Design review of a minibinder against a Bacillota Rrf2 family regulator

The binder covers a surface of this Rrf2 family transcriptional regulator made up of helix faces, short stretches of strand and a glycine-rich loop. Positively charged side chains sit there among small polar and hydrophobic ones. The binder has 68 residues and three helices.

Target sequence: MQISSRFTIAVHIFACIDTFETQYKITSEFLASSIQVNPVVIRKILSQLKANGLITVQRGSGGASMAKPLEKITFLDIYRAVECIGHGELFHFHENPNAECPVGRNIHNVLDGRLKQIQDALENELARISLADVMEDTRYYIAKEKKKGLDTLR

Starting binder sequence: DDDEEDDEVLGMLDLEFALEKRFPGVSDDDMNAGMRIFMRLYEAAEGDDERRAVARAARRYFRRLANQ

The two are predicted to dock like this:
Amino acid sequence: MQISSRFTIAVHIFACIDTFETQYKITSEFLASSIQVNPVVIRKILSQLKANGLITVQRGSGGASMAKPLEKITFLDIYRAVECIGHGELFHFHENPNAECPVGRNIHNVLDGRLKQIQDALENELARISLADVMEDTRYYIAKEKKKGLDTLR
Amino acid sequence: DDDEEDDEVLGMLDLEFALEKRFPGVSDDDMNAGMRIFMRLYEAAEGDDERRAVARAARRYFRRLANQ
């Protein structure tokens, strides 16, 4: 299992909801069978998605559903939901550069703006990609398999 | 006494989230094994009284594991 895969697992969860919700309850067990990762990771990600208003949970034995339209959910929303604790930054600055050294006391002045620019570029690109586009691609590839007569498991 | 934590019947995923939050000391393997058992029972339950009973049994089970 790879903790760093949280983003792609979250997108896979949304793809299962969009594809199967009218046919199946989208439970943690259902998702674990498709994604093939430790169910603890699935439950953690589902909890984060709910806490951030991206999914809802049905009462009783029901499963997960979308909380808002696909075009209103961006890759940035997902990224922030699942990487919100310490993992959203590309770079981690080393601590306590030596203030008695002219390089050490100035290295933040040299690097902070450049690192912020790179981080902002990542987040700007994530904000441009919606789940509507991604789910259209998902449906395209599933439909392509059916036209070729491939066996589909779901 | 622990049978009276919450009379509200949670959705199945919400119960899963609540159990993980309440018992963070239970190992991943034990949590997964217990979840599989109790969520199958929860899904099969017929009505809110039976769901409450399953939820109480799940809480007792995980509390016992957490105290080992």

All structures and binding effects here are computational estimates that experiments would have to confirm. Each candidate adds mutations to the incumbent, the best binder so far, and is compared with it. Mutations arrive in groups, so the reasons offered for individual residues are inferences.

The first candidate is N32V+E43T, both in helix 2. The binder's Asn32 hydrogen-bonds to the target's Asn38, Arg43 and Val40 backbone and rests on Pro39, while the binder's Glu43 forms a salt bridge with the target's Lys25 and touches Ser61. The pair is predicted to be damaging, and the starting design stays. Val32 only grazes the target, and Thr43 keeps Ser61 but loses the salt bridge. Valine's side chain cannot hydrogen-bond and threonine has no charge, so either loss could be responsible.

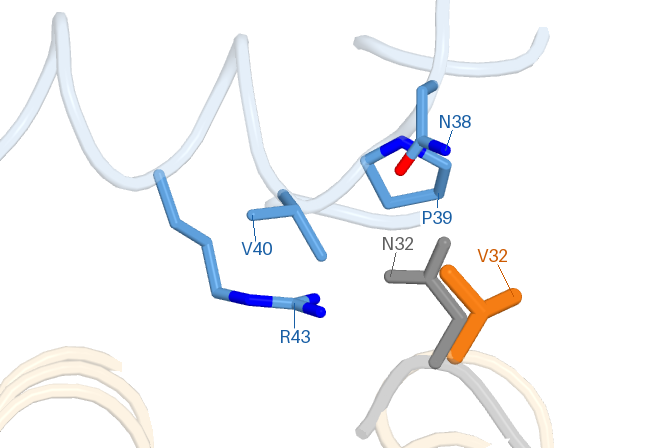
N32V beside the target's Asn38, Pro39, Val40 and Arg43, with the old side chain gray, the new one orange and target residues blue. Throughout, dashed lines are the polar contacts of just the one model drawn; only those that persist from model to model count as bonds in the text.

Next comes G11S+E20Q+R36H. Gly11, in the loop before helix 1, skims the target's glycine-rich loop; Glu20 in helix 1 pairs with the target's Arg43; and Arg36 in helix 2 pairs with the target's Glu29. This set is predicted to be advantageous and becomes the incumbent. Ser11 rests on the target's Arg59, and His36 hydrogen-bonds to Glu29, although the binder's Arg40 loses its salt bridge there. Gln20 lies against the target's Val40 and Arg43, hydrogen-bonding to the former's backbone and to the latter, while the binder's Glu16 takes over the salt bridge with Arg43. An amide both donates and accepts hydrogen bonds, which may suit this spot better than an acid.

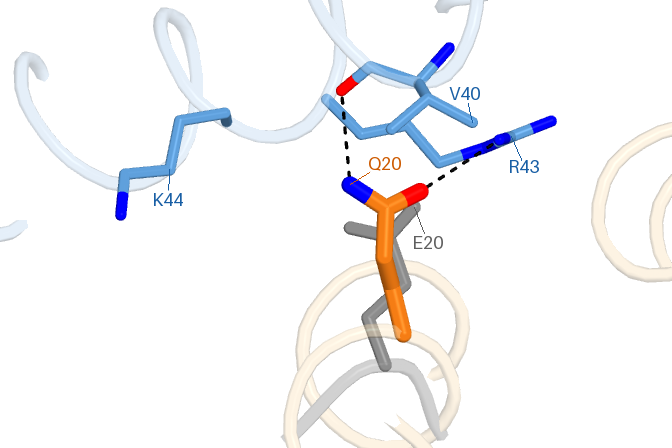
E20Q with the target's Val40, Arg43 and Lys44.

S11D+F17H alters Ser11, which touches the target's Arg59, and Phe17 in helix 1, which lies against the target's Arg43, Leu46 and Ser47. It is predicted to be severely damaging, with no reliable bound arrangement. Histidine is smaller and more polar than phenylalanine and may fill that partly hydrophobic patch poorly, though Asp11 could also contribute.

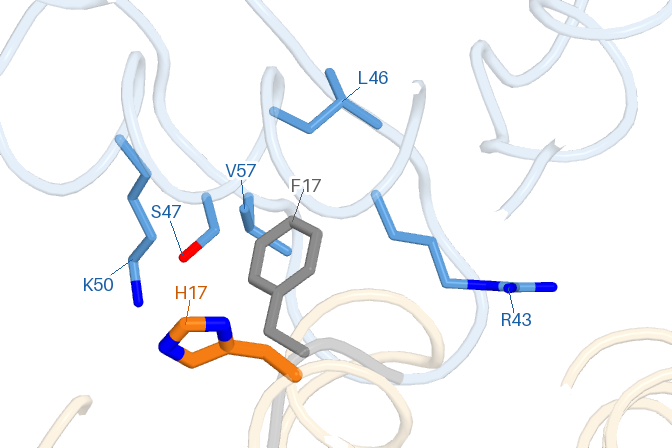
F17H overlaid on the incumbent's pose, with the target's Arg43, Leu46, Ser47, Lys50 and Val57.

In M12Q+H36Y, Met12 of helix 1 starts out against the target's Thr27 and Ser61, with a backbone hydrogen bond to Gly60, and His36 hydrogen-bonds to the target's Glu29. The combination is predicted to be advantageous, and both mutations carry forward. Gln12 hydrogen-bonds to the target's Lys25 and touches Gly62, whose backbone now bonds to that of the binder's Leu13. Tyr36 lies against Glu29. Either the rearranged loop contacts or the larger ring could supply the gain.

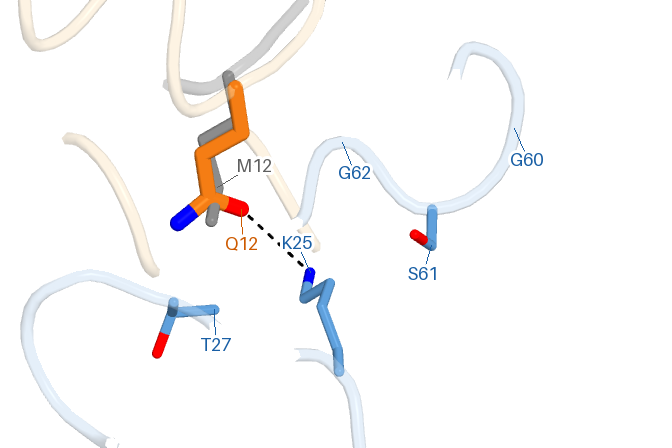
M12Q with the target's Lys25, Thr27, Gly60, Ser61 and Gly62.

D14L+N32L replaces Asp14 in helix 1, which pairs with the target's Lys50 and touches Val57, and Asn32, with its hydrogen bonds around the target's Asn38 and Arg43. The swap is predicted to be severely damaging, and no credible complex emerges. Leucine can reproduce neither polar interaction, which probably leaves polar target groups without partners.

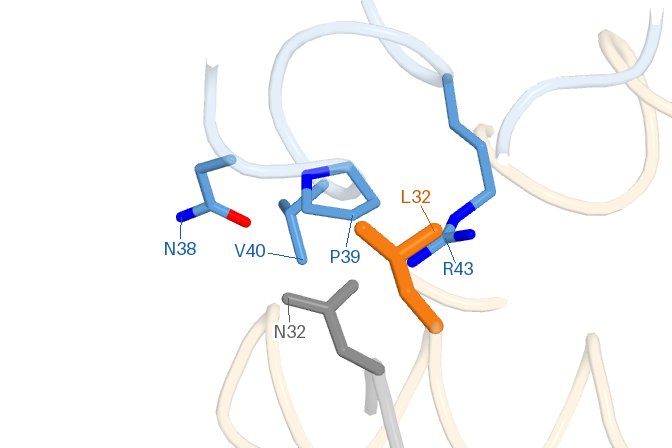
N32L overlaid on the incumbent's pose, with the target's Asn38, Pro39, Val40 and Arg43.

M31F+R51Y involves Met31 in helix 2, which rests on the target's Val40, and Arg51 in helix 3, which has no lasting target contact. This candidate is predicted to be damaging and is set aside. Phe31 meets the target's Arg43 instead of Val40, and Tyr51 reaches Gly60. Gln12 also trades the target's Lys25 and Gly62 for Gly60 and Ser61. A rigid ring may fit beside Val40 less well than flexible methionine, but the loop rearrangement is another possible cause.

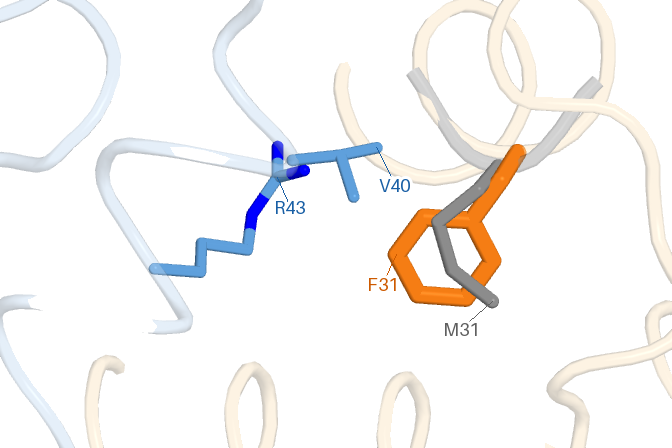
M31F with the target's Val40 and Arg43.

E16D+Y36F shortens Glu16 in helix 1, which hydrogen-bonds to the target's Ser28 and pairs with Arg43, and removes the hydroxyl from Tyr36, which lies on the target's Glu29. It is predicted to be severely damaging. Yet Asp16 and Phe36 keep the same partners, so the contacts do not explain the drop.

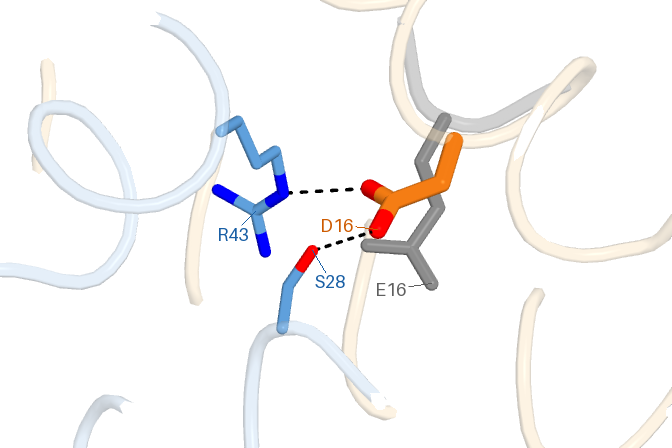
E16D with the target's Ser28 and Arg43.

G25S+M31F+R51Y combines a mutation at the binder's loop residue Gly25 with the earlier pair. Neither Gly25 nor Arg51 has a stable target contact, while Met31 touches the target's Val40. The trio is predicted to be damaging. Ser25 makes no lasting contact, Phe31 again moves to the target's Arg43, and Tyr51 again meets Gly60. The added serine does not rescue the pair.

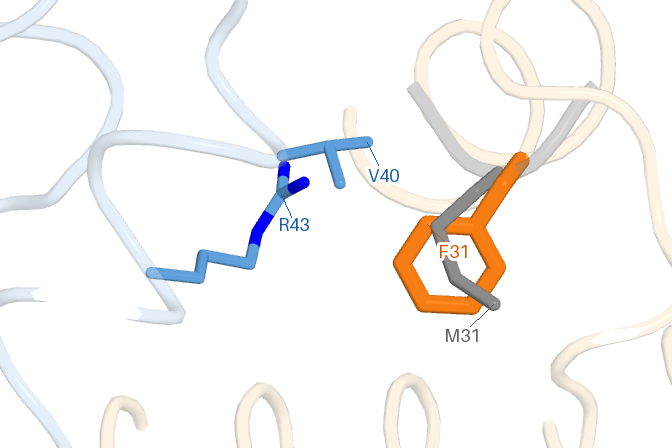
M31F in this candidate, with the target's Val40 and Arg43.

Q12M+R51Y changes Gln12, which contacts the target's Lys25 and Gly62, together with the unengaged Arg51. It is predicted to be advantageous and becomes the incumbent. Met12 regains the target's Thr27, Ser61 and backbone bond to Gly60. The binder's Tyr51 and Tyr42 both lie against Gly60, while Leu10 and Ser11 hydrogen-bond to the target backbone at Gly60 and Gln58, respectively. Glycine leaves the backbone exposed, which plausibly suits flat rings and close backbone pairing. The result points to Phe31 as the earlier liability, unless Tyr51 helps only alongside Met12. It also hints that the gain from M12Q+H36Y came from Tyr36.

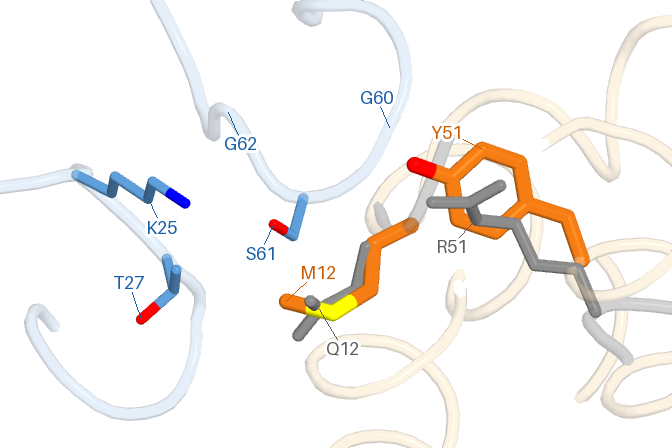
Q12M and R51Y with the target's Lys25, Thr27, Gly60, Ser61 and Gly62.

M12Y+Q20D replaces Met12, which lies on the target's Thr27 and Ser61, and Gln20, which hydrogen-bonds to the target's Val40 backbone and Arg43. Together they are predicted to be damaging. Tyr12 keeps only the backbone bond to the target's Gly60. Asp20 pairs with Arg43 but no longer reaches Val40, and the binder's Glu16 loses its own salt bridge. The new charge pair therefore seems merely to displace an existing one, while packing is lost.

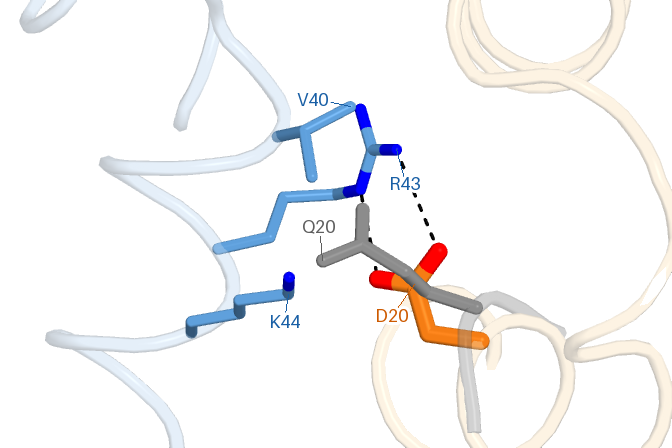
Q20D with the target's Val40, Arg43 and Lys44.

Q20L+Y51R+A53R alters Gln20 at the target's Val40 and Arg43, Tyr51 on the target's Gly60, and Ala53 in helix 3, which has no regular target contact. The predicted effect is severely damaging. Leu20 touches Arg43 without hydrogen bonding, Arg51 hardly reaches Gly60, and Arg53 finds no steady partner. Giving up both the amide and the ring is the likely cost.

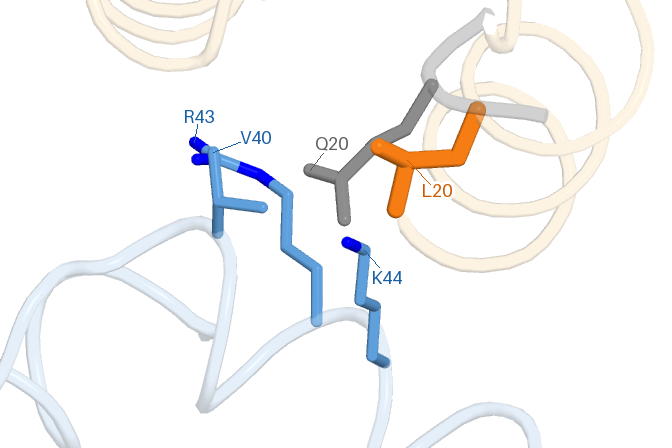
Q20L with the target's Val40, Arg43 and Lys44.

S11Q+M35Y enlarges Ser11, which hydrogen-bonds to the target's Gln58 backbone, and Met35 in helix 2, which lies along the target's Arg43. The pair is predicted to be severely damaging, and the model finds no dependable placement for the binder. Glutamine may be too long for the backbone bond, or tyrosine too bulky beside Arg43.

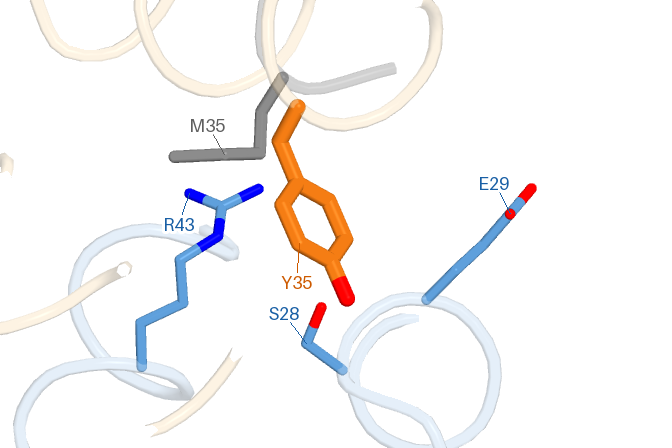
M35Y overlaid on the incumbent's pose, with the target's Ser28, Glu29 and Arg43.

E16I+E43F removes Glu16, partner of the target's Ser28 and Arg43, and the binder's Glu43, which now only brushes the target's Ser61. This too is predicted to be severely damaging, leaving the bound arrangement uncertain. Glu16 is the likelier loss, since isoleucine offers neither its hydrogen bond nor its charge.

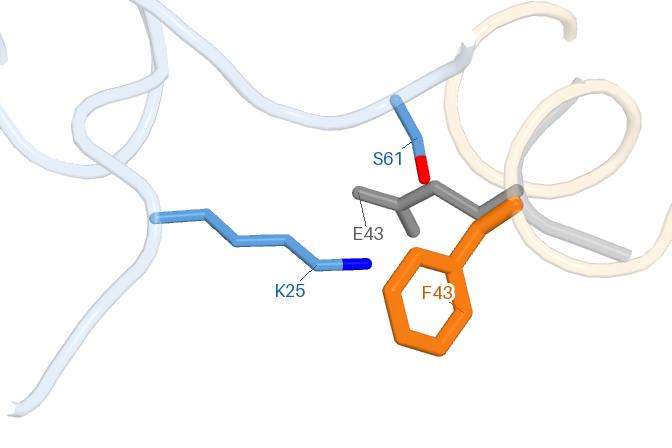
E43F overlaid on the incumbent's pose, with the target's Lys25 and Ser61.

L10Y+E43D changes the loop residue Leu10, which rests on the target's Arg59 and bonds to the Gly60 backbone, and the binder's Glu43, at the edge of the target's Ser61. The candidate is predicted to be severely damaging and yields no trustworthy complex. A larger ring might disturb the pairing of the loops, although the shorter acid cannot be excluded.

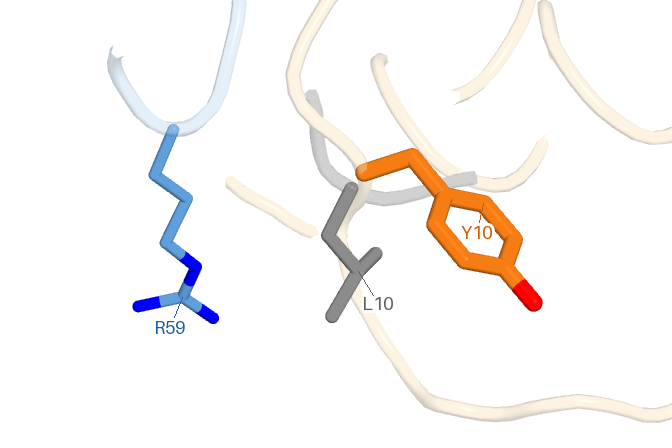
L10Y with the target's Arg59.

L10A+M35D+R40L replaces Leu10 on the target's Arg59, Met35 on the target's Arg43, and the binder's Arg40 in helix 2, which again pairs with the target's Glu29. It is predicted to be severely damaging, with no settled binding mode. The mutations strip away both nonpolar packing and a salt bridge, and the losses may add up.

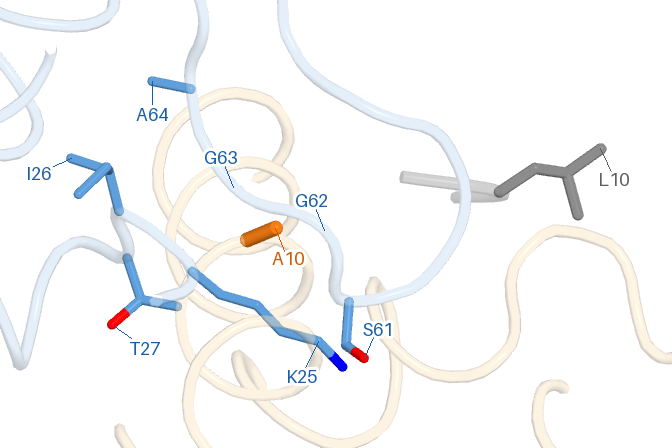
L10A overlaid on the incumbent's pose, with the target's Lys25, Ile26, Thr27 and Ser61 through Ala64.

In E16R+D28A, the outgoing Glu16 engages the target's Ser28 and Arg43, and the binder's Asp28 in helix 2 hydrogen-bonds to the target's Asn38 and touches Val40. Losing both acids is predicted to be severely damaging, and no convincing complex forms. Arg16 would probably repel the target's Arg43, while alanine cannot keep the bond to Asn38.

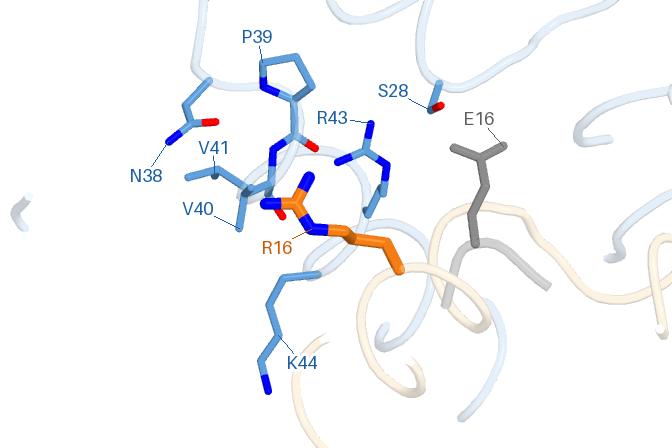
E16R overlaid on the incumbent's pose, with the target's Ser28, Asn38 through Val41, Arg43 and Lys44.

N32A+Y42N trims Asn32, which hydrogen-bonds to the target's Asn38 and Arg43, and Tyr42 in helix 2, which lies on the target's Gly60. It is predicted to be severely damaging, without a reliable pose. Like valine and leucine, alanine cannot supply the amide's hydrogen bonds, and Asn42 would cover less of the target's loop.

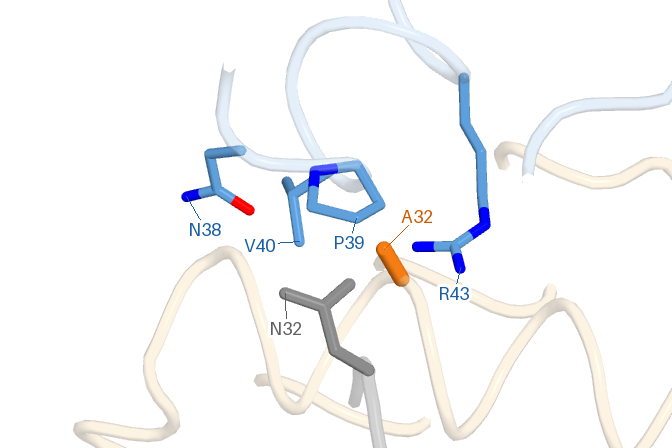
N32A overlaid on the incumbent's pose, with the target's Asn38, Pro39, Val40 and Arg43.

E16K+F17Y+M35Y alters Glu16, Phe17 and Met35, all of which contact the target's Arg43. Glu16 also reaches the target's Ser28, and Phe17 reaches Leu46, Ser47 and Val57. The set is predicted to be severely damaging, and the binder's placement becomes uncertain. Like charges probably repel again, and the tyrosines may crowd the site or bury a hydroxyl.

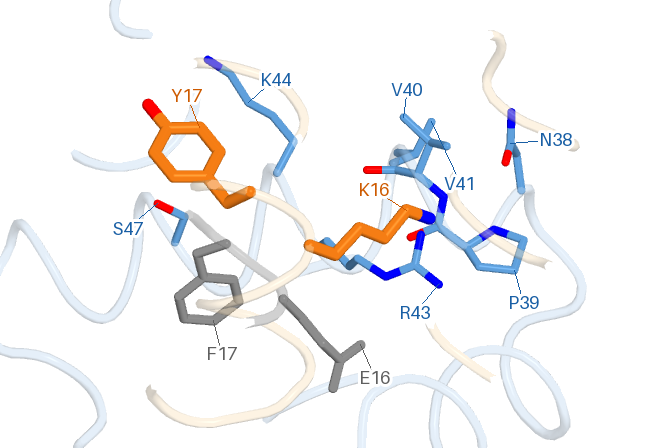
F17Y and E16K overlaid on the incumbent's pose, with the target's Asn38 through Val41, Arg43, Lys44 and Ser47.

L13F+Y42K replaces Leu13 in helix 1, which nestles against the target's Val57, Gly63 and Ala64, and Tyr42 on the target's Gly60. It is predicted to be severely damaging, with no dependable complex. Phenylalanine may overfill the leucine's niche, and lysine lacks a flat face for the loop.

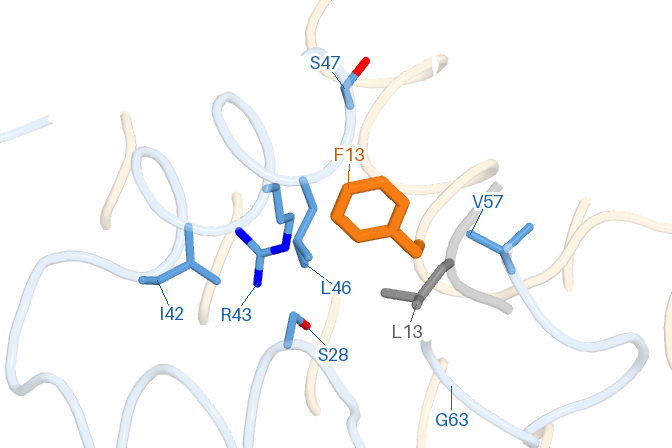
L13F overlaid on the incumbent's pose, with the target's Ser28, Ile42, Arg43, Leu46, Ser47, Val57 and Gly63.

The best design overall is the incumbent established by Q12M+R51Y, which differs from the start by G11S+E20Q+R36Y+R51Y. It is predicted to be strongly advantageous relative to the start, and its interface is modelled with confidence.

Final binder sequence: DDDEEDDEVLSMLDLEFALQKRFPGVSDDDMNAGMYIFMRLYEAAEGDDEYRAVARAARRYFRRLANQ

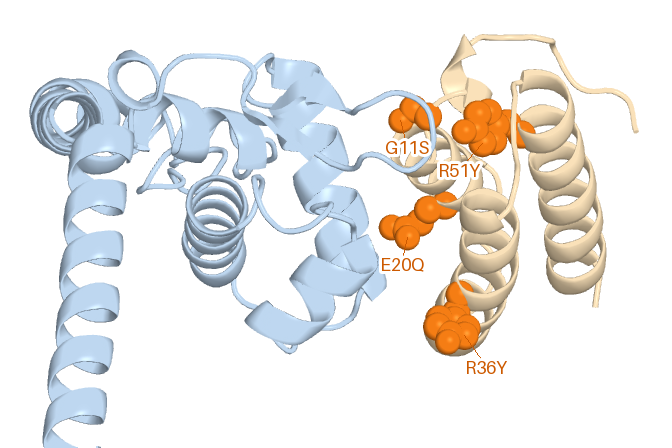
The final complex, with the target pale blue, the binder pale orange and side chains that differ from the start as orange spheres.

The predictions favor a binder that surrounds the target's Arg43 with complementary side chains: glutamate at binder position 16, amides at 20 and 32, and nonpolar packing from Phe17 and Met35. Nearby, the binder's Asp28 and Met31 cover the target's Asn38 and Val40, and Leu13 fits against the target's Val57, Gly63 and Ala64. Along the target's glycine-rich loop, the favored arrangement is hydrogen bonding to the backbone from Leu10, Ser11 and Met12, with Tyr42 and Tyr51 against Gly60. At the edges, the binder's Asp14, Arg40 and Asp48 pair with the target's Lys50, Glu29 and Arg59, respectively, and Tyr36 also rests on Glu29.

The predictions disfavor positive charge at binder position 16, nonpolar replacements at 20 or 32, more polar rings at 17, new aromatic bulk at 10, 12, 13, 31 or 35, and loss of the tyrosines facing Gly60. Even a candidate that only shortens Glu16 and removes the Tyr36 hydroxyl fares much worse. Because every candidate carries several mutations, these preferences are firmer for the combinations than for any single residue.